The target is an acyl carrier protein from cyanobacteria, a small helical protein that holds growing acyl chains. The site is a mostly helical patch with exposed hydrophobic side chains, bordered by acidic loops.

Target sequence: MGHENNQTKEAIEEWLISYLAENLEMNQDEIDVDIPFDRYGLDSSTAIMMTGDLRDFIGFEIDETLPYDYPTIESLSQYLFDAQNNQSK

Starting minibinder, 92 residues: SAAEALQRQIDEGLRLIDENLRLVKAFERRAGGRPEAREEAARFRRGLYFMKDAYDQILAEPNPALKAKLGDSAFPAVQRRVRRIAEFLADN

Backbone model:
Amino acid sequence: MGHENNQTKEAIEEWLISYLAENLEMNQDEIDVDIPFDRYGLDSSTAIMMTGDLRDFIGFEIDETLPYDYPTIESLSQYLFDAQNNQSK
Amino acid sequence: SAAEALQRQIDEGLRLIDENLRLVKAFERRAGGRPEAREEAARFRRGLYFMKDAYDQILAEPNPALKAKLGDSAFPAVQRRVRRIAEFLADN
């Protein structure tokens, strides 16, 4: 874990857009940050895997059910941006 | 075998989910006059159903390497949720 864990909200959104594009075989311009993950066909098992990979990107522990609570790229990215500010010093 | 070990892990995850659904639903019924606690319990319940659905999808996965990777991601998530539920019930 590096000492620089500060991602911008926009960097988190870009990571999620790229992840969904690759794993759902979509173009990035087909992905809207305000559309819920389930509208893209993201199932629960893949969502849990995504949060595992997301944990590696952001560098702190997150709950694997987080996409249920924050079901859009925008809402999830906002939550993670705020949460990292409570983790780091 | 690796397949048998994965199946045992899935079975244990589902058992933990079912046990904790029972506990959280019972709390929701008993939490009179405490709407914030009842709503938090409802959020735990919805998360447990999310994880149960994930196990249904894992069981249906035909690729054994992907199935194992998904199972290895799911079980720690269930264990973490169960610990948080236990803490919540102890505090309320």

The binder's second and third helices face the target's helical S44, S45, T46, I48 and M49, and a nearby loop carrying E61, D63, E64 and T65. All structures and outcomes here come from computational prediction, not from measurement. Each candidate makes its changes to the template, meaning the best design so far, and is compared with it.

How does F50E in the binder change binding to the target?

Prediction: It erodes binding. F50, on the second helix, rests against the target's S44, I48, T65 and Y68. With glutamate there, the model finds no reliable bound arrangement. Trading an aromatic ring for a negative charge probably suits neither the hydrophobic I48 nor the acidic loop beside it.

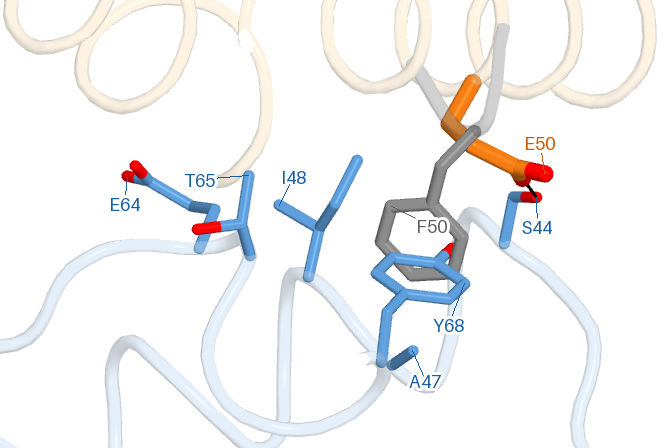
Binder change F50E near target S44, I48, T65 and Y68, with the old side chain gray, the new one orange and target residues blue. Dashes in these pictures mark polar contacts in a single prediction; the description keeps to bonds found in a majority of the models.

If the Q57N variant were built, would it beat the template at binding the target?

Prediction: Most likely, yes. On the binder's second helix, Q57 touches target D43 and hydrogen-bonds with S44 and S45. Asparagine keeps the D43 contact and a bond to S44. Binder M51 now reaches target E64 and the backbone of binder A54 bonds to S44, although F50 leaves target Y68. The shorter amide may let the helix settle more snugly. Q57N joins the template.

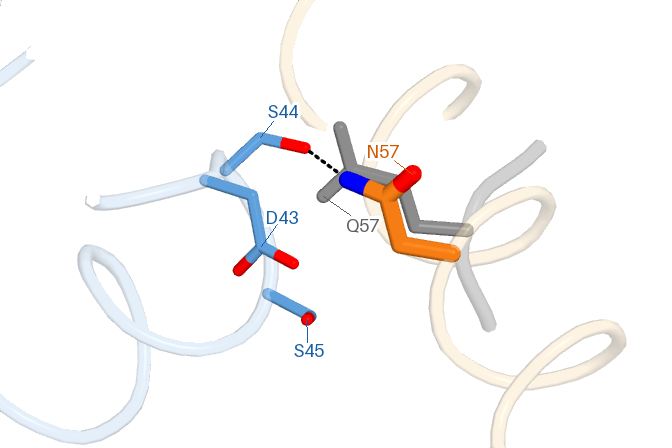
Binder change Q57N beside target D43, S44 and S45.

Would you expect L66R to loosen the binder's hold on the target?

Prediction: No, it tightens it. L66, on the third helix, has no consistent contact with the target, whereas arginine hydrogen-bonds to target T46. Binder F50 also gains contact with target E64, and binder R80 forms a salt bridge with target E61. A long polar side chain seems to reach a partner that leucine cannot use. L66R is carried forward.

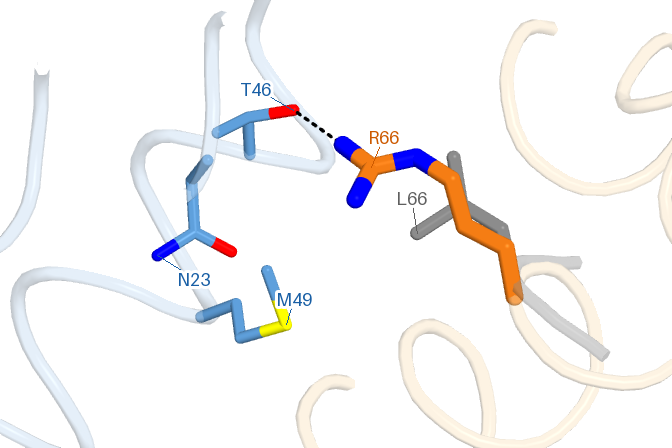
Binder change L66R with target N23, T46 and M49.

Does K69R compromise binding relative to the template?

Prediction: No, it roughly matches it. Lysine and arginine at this third-helix position both lie against target M49, probably through the flexible hydrocarbon stalk they share. A new salt bridge from binder R84 to target E64 brings no clear benefit. The template keeps K69.

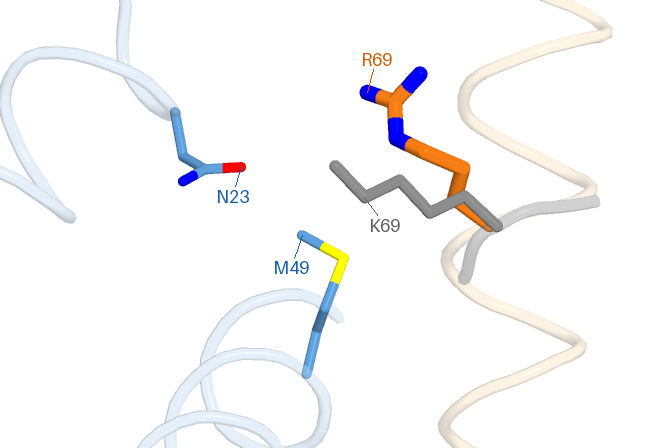
Binder change K69R near target N23 and M49.

Does A77G leave the binder's affinity intact?

Prediction: No, affinity drops. A77, on the third helix, sits against target E64, which glycine only grazes. Binder F50 also loses E64, though binder R81 gains a hydrogen bond to target T65. Removing the methyl group probably costs some packing, and glycine may also make the helix less stable. A77 stays.

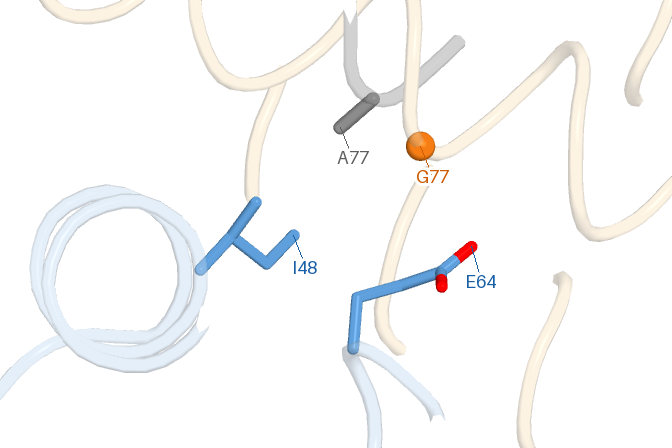
Binder change A77G near target I48 and E64.

What does N57Q do to binding?

Prediction: It weakens binding. Glutamine recovers its original hydrogen bonds with target S44 and S45, but the bond from the backbone of binder A54 to S44 disappears. This agrees with the earlier comparison and suggests that how the amide fits matters more than how many bonds it makes. N57 remains.

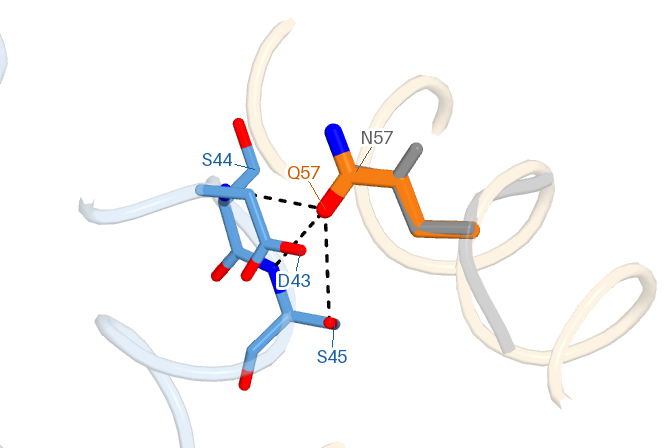
Binder change N57Q beside target D43, S44 and S45.

Would a variant carrying I58L and A77Y outperform the template?

Prediction: Probably not; it would fall short. On the second helix, I58 leans on target S45, and leucine scarcely reaches it. Tyrosine at 77 extends to target I48 and hydrogen-bonds with E64 and the backbone of I62, while binder R80 loses its salt bridge to E64. The new contacts apparently fail to offset the losses, but neither change can be blamed individually. Both are dropped.

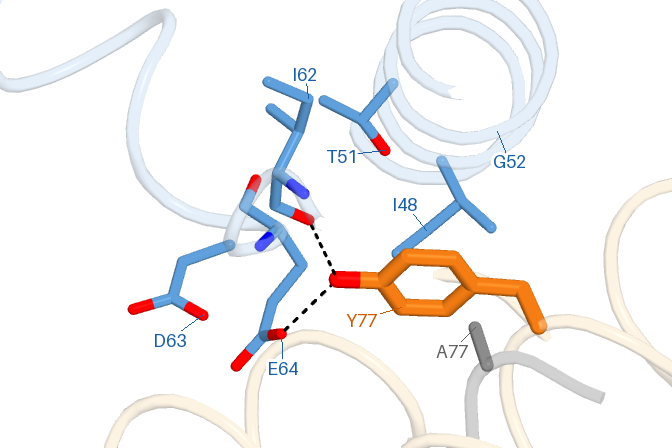
Binder change A77Y with target I48, I62, D63 and E64.

Would you expect L70R with S73D to loosen the binder's hold?

Prediction: Yes, it loosens greatly. In the template's third helix, L70 covers target S45 and M49, and S73 also touches M49. The variant has no dependable docked position. Placing charges around a hydrophobic methionine is a plausible cause, though either change could be responsible. Neither is kept.

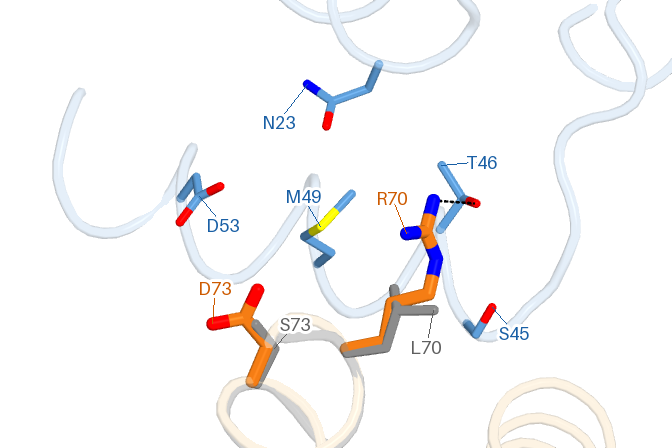
Binder changes L70R and S73D around target S45, T46 and M49.

Is binding compromised by K69F?

Prediction: Yes, severely. Phenylalanine still lies against target M49, as lysine does, but binder S73 loses M49 and binder R80 loses its salt bridge to target E61. Since arginine is tolerated here, the position may need flexibility or positive charge near this acidic target, and a rigid, neutral ring offers neither. K69 stays.

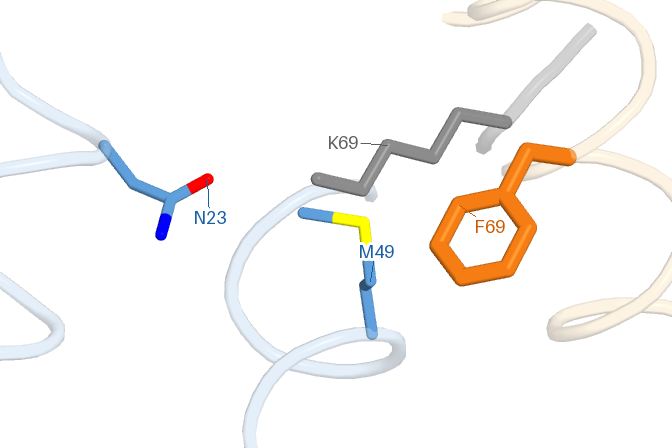
Binder change K69F near target N23 and M49.

Does affinity survive L70I together with R80Q?

Prediction: No, it drops sharply. Isoleucine keeps leucine's contacts with target S45 and M49. Farther along the third helix, R80 forms salt bridges with target E61 and E64, whereas glutamine just brushes E61. Binder A54 and I58 both leave target S45, and binder S73 shifts from target M49 to I48. Lost charge pairing and shifted packing may both contribute. The template is unchanged.

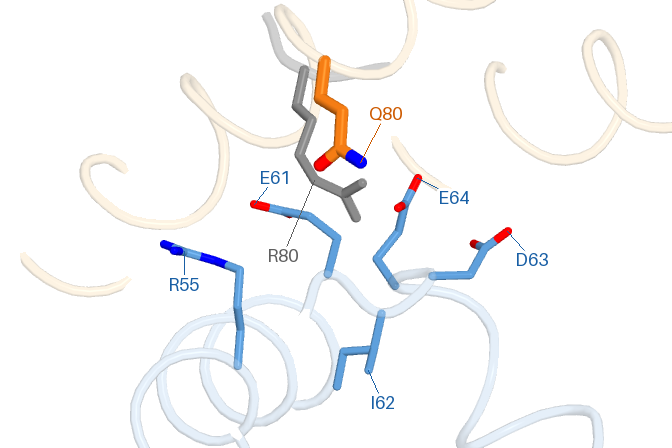
Binder change R80Q with target R55, E61 and E64.

How do M51G and L70T together affect binding?

Prediction: They erode it badly. M51, on the second helix, contacts target I48 and E64, while L70 covers target S45 and M49. With both shortened, no convincing complex emerges. The pair probably strips too much hydrophobic surface from the interface, though their separate costs are unknown. Both are discarded.

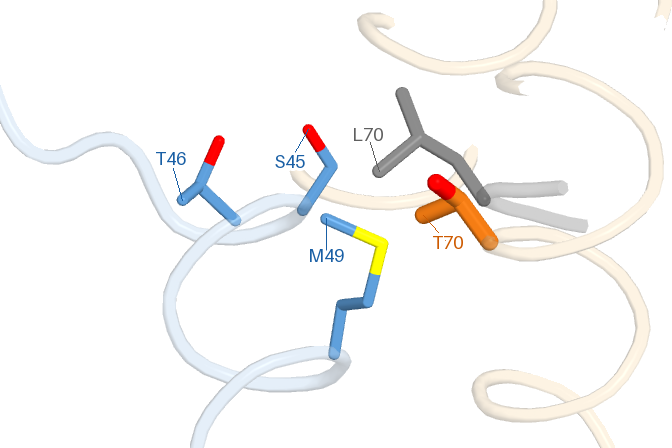
Binder change L70T near target S45, T46 and M49.

Assuming the R66N variant were made, would it bind better than the template?

Prediction: Probably not; it would bind less well. The hydrogen bond from R66 to target T46 goes, and asparagine, like the original leucine, finds no lasting partner. Polarity alone seems insufficient, so arginine's reach, and perhaps its charge, is the likely advantage. R66 is retained.

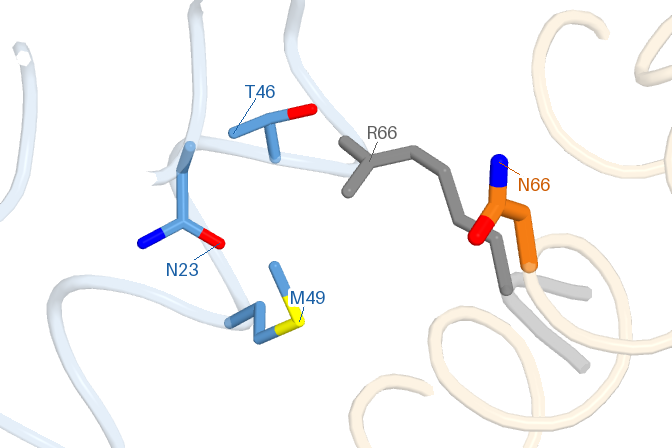
Binder change R66N with target N23, T46 and M49.

Should A54T be expected to loosen the binder's grip?

Prediction: Yes, by a large margin. A54, on the second helix, nestles against target S44 and S45, with its backbone bonded to S44. The threonine variant cannot be placed on the target with confidence. A branched side chain probably does not fit where the two chains come so close. The change is rejected.

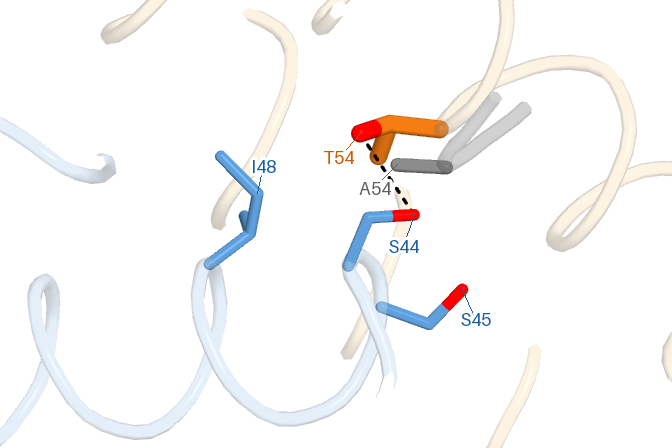
Binder change A54T facing target S44, S45 and I48.

Do A54G and S73A together compromise binding?

Prediction: No, they improve it. Glycine only skims target S44, S45 and I48, while alanine at 73 keeps serine's contact with target M49. Binder N57 loses a hydrogen bond to S44, and binder R80 its salt bridge to target E64, so the contacts do not explain the gain. Glycine may relieve crowding, or alanine may suit methionine better, but neither is tested alone. Both enter the template.

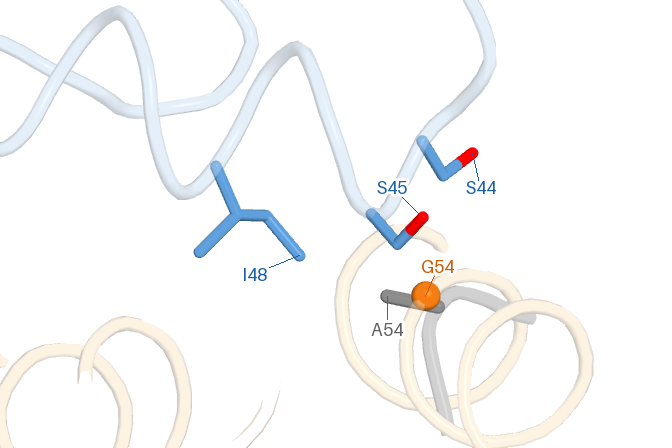
Binder change A54G facing target S44, S45 and I48.

Does R80Q on its own leave affinity intact?

Prediction: No, affinity falls. In this template, binder R80 lies against target R55 despite their like charges. Glutamine removes that repulsion and hydrogen-bonds to target R55 and E61, so the contacts do not account for the decline. Arginine's general attraction to the acidic loop may be what is missing. R80 stays.

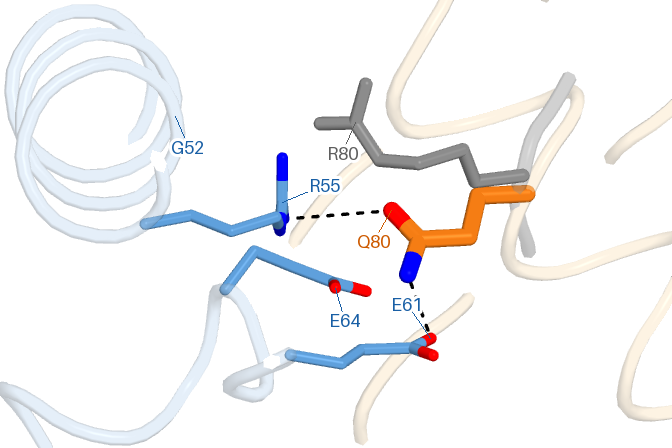
Binder change R80Q with target R55, E61 and E64.

What effect does R81Y have on binding?

Prediction: It leaves binding about as it is. R81, on the third helix, forms salt bridges with target D63 and E64, whereas tyrosine rests against E64 and T65. Binder R80 regains its salt bridge to E64, and binder F50 loses contact with that residue. The new packing and the neighboring arginine may make up for the lost charge. The template keeps R81.

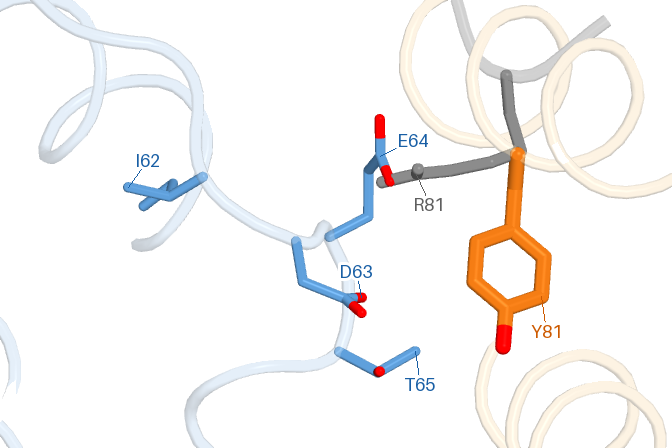
Binder change R81Y beside target D63, E64 and T65.

If F50D and R80F were built into one variant, would it beat the template?

Prediction: Probably not; it would fall far short. Binder F50 spans target S44, A47, I48, E64, T65 and Y68, and binder R80 lies against target R55. The variant yields no trustworthy binding arrangement. Aspartate at 50 recalls the loss seen with glutamate, but removing R80 may add to the damage. Neither change is adopted.

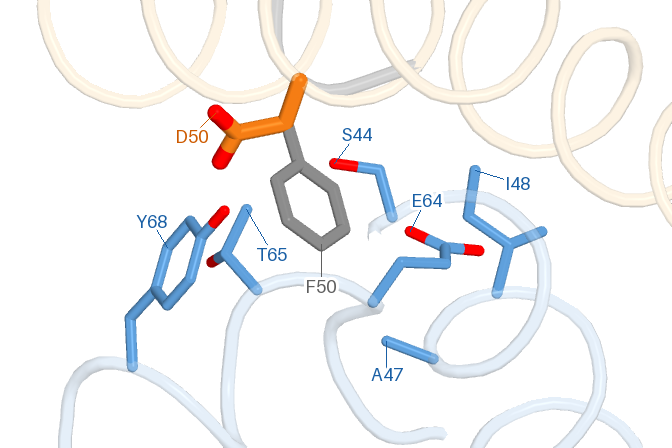
Binder change F50D, laid onto the template's pose, with target S44, A47, I48, E64, T65 and Y68.

The best design overall carries A54G, Q57N, L66R and S73A. It is predicted to bind far better than the starting design, and its interface is modelled with confidence.

Final sequence: SAAEALQRQIDEGLRLIDENLRLVKAFERRAGGRPEAREEAARFRRGLYFMKDGYDNILAEPNPARKAKLGDAAFPAVQRRVRRIAEFLADN

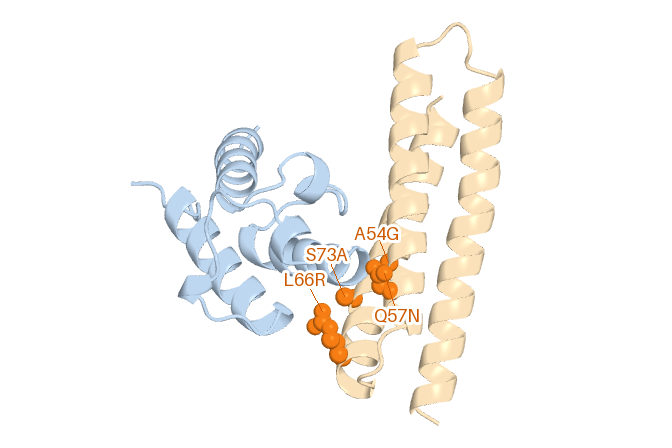
The final complex, with the target pale blue, the binder pale orange and the side chains that differ from the start as orange spheres.

The predictions favor a binder that covers the target's I48 and M49 with hydrophobic side chains: F50 and M51 over the first, L70 over the second, though the evidence for M51 and L70 comes only from paired changes. Near target D43, S44 and S45, they favor compact residues, with asparagine rather than glutamine at binder position 57 and very little side chain at 54, where glycine does well in combination with A73. Alanine at 77 suits the contact with target E64.

Around that core, the predictions favor long, positively charged binder residues: arginine at 66 to reach target T46, lysine or arginine at 69 along target M49, and arginine at 80 near the acidic loop. Position 81 accepts arginine or tyrosine. They disfavor acidic residues at 50, threonine at 54, phenylalanine at 69, glycine at 77, and the pairing of R70 with D73 beside the target's methionine.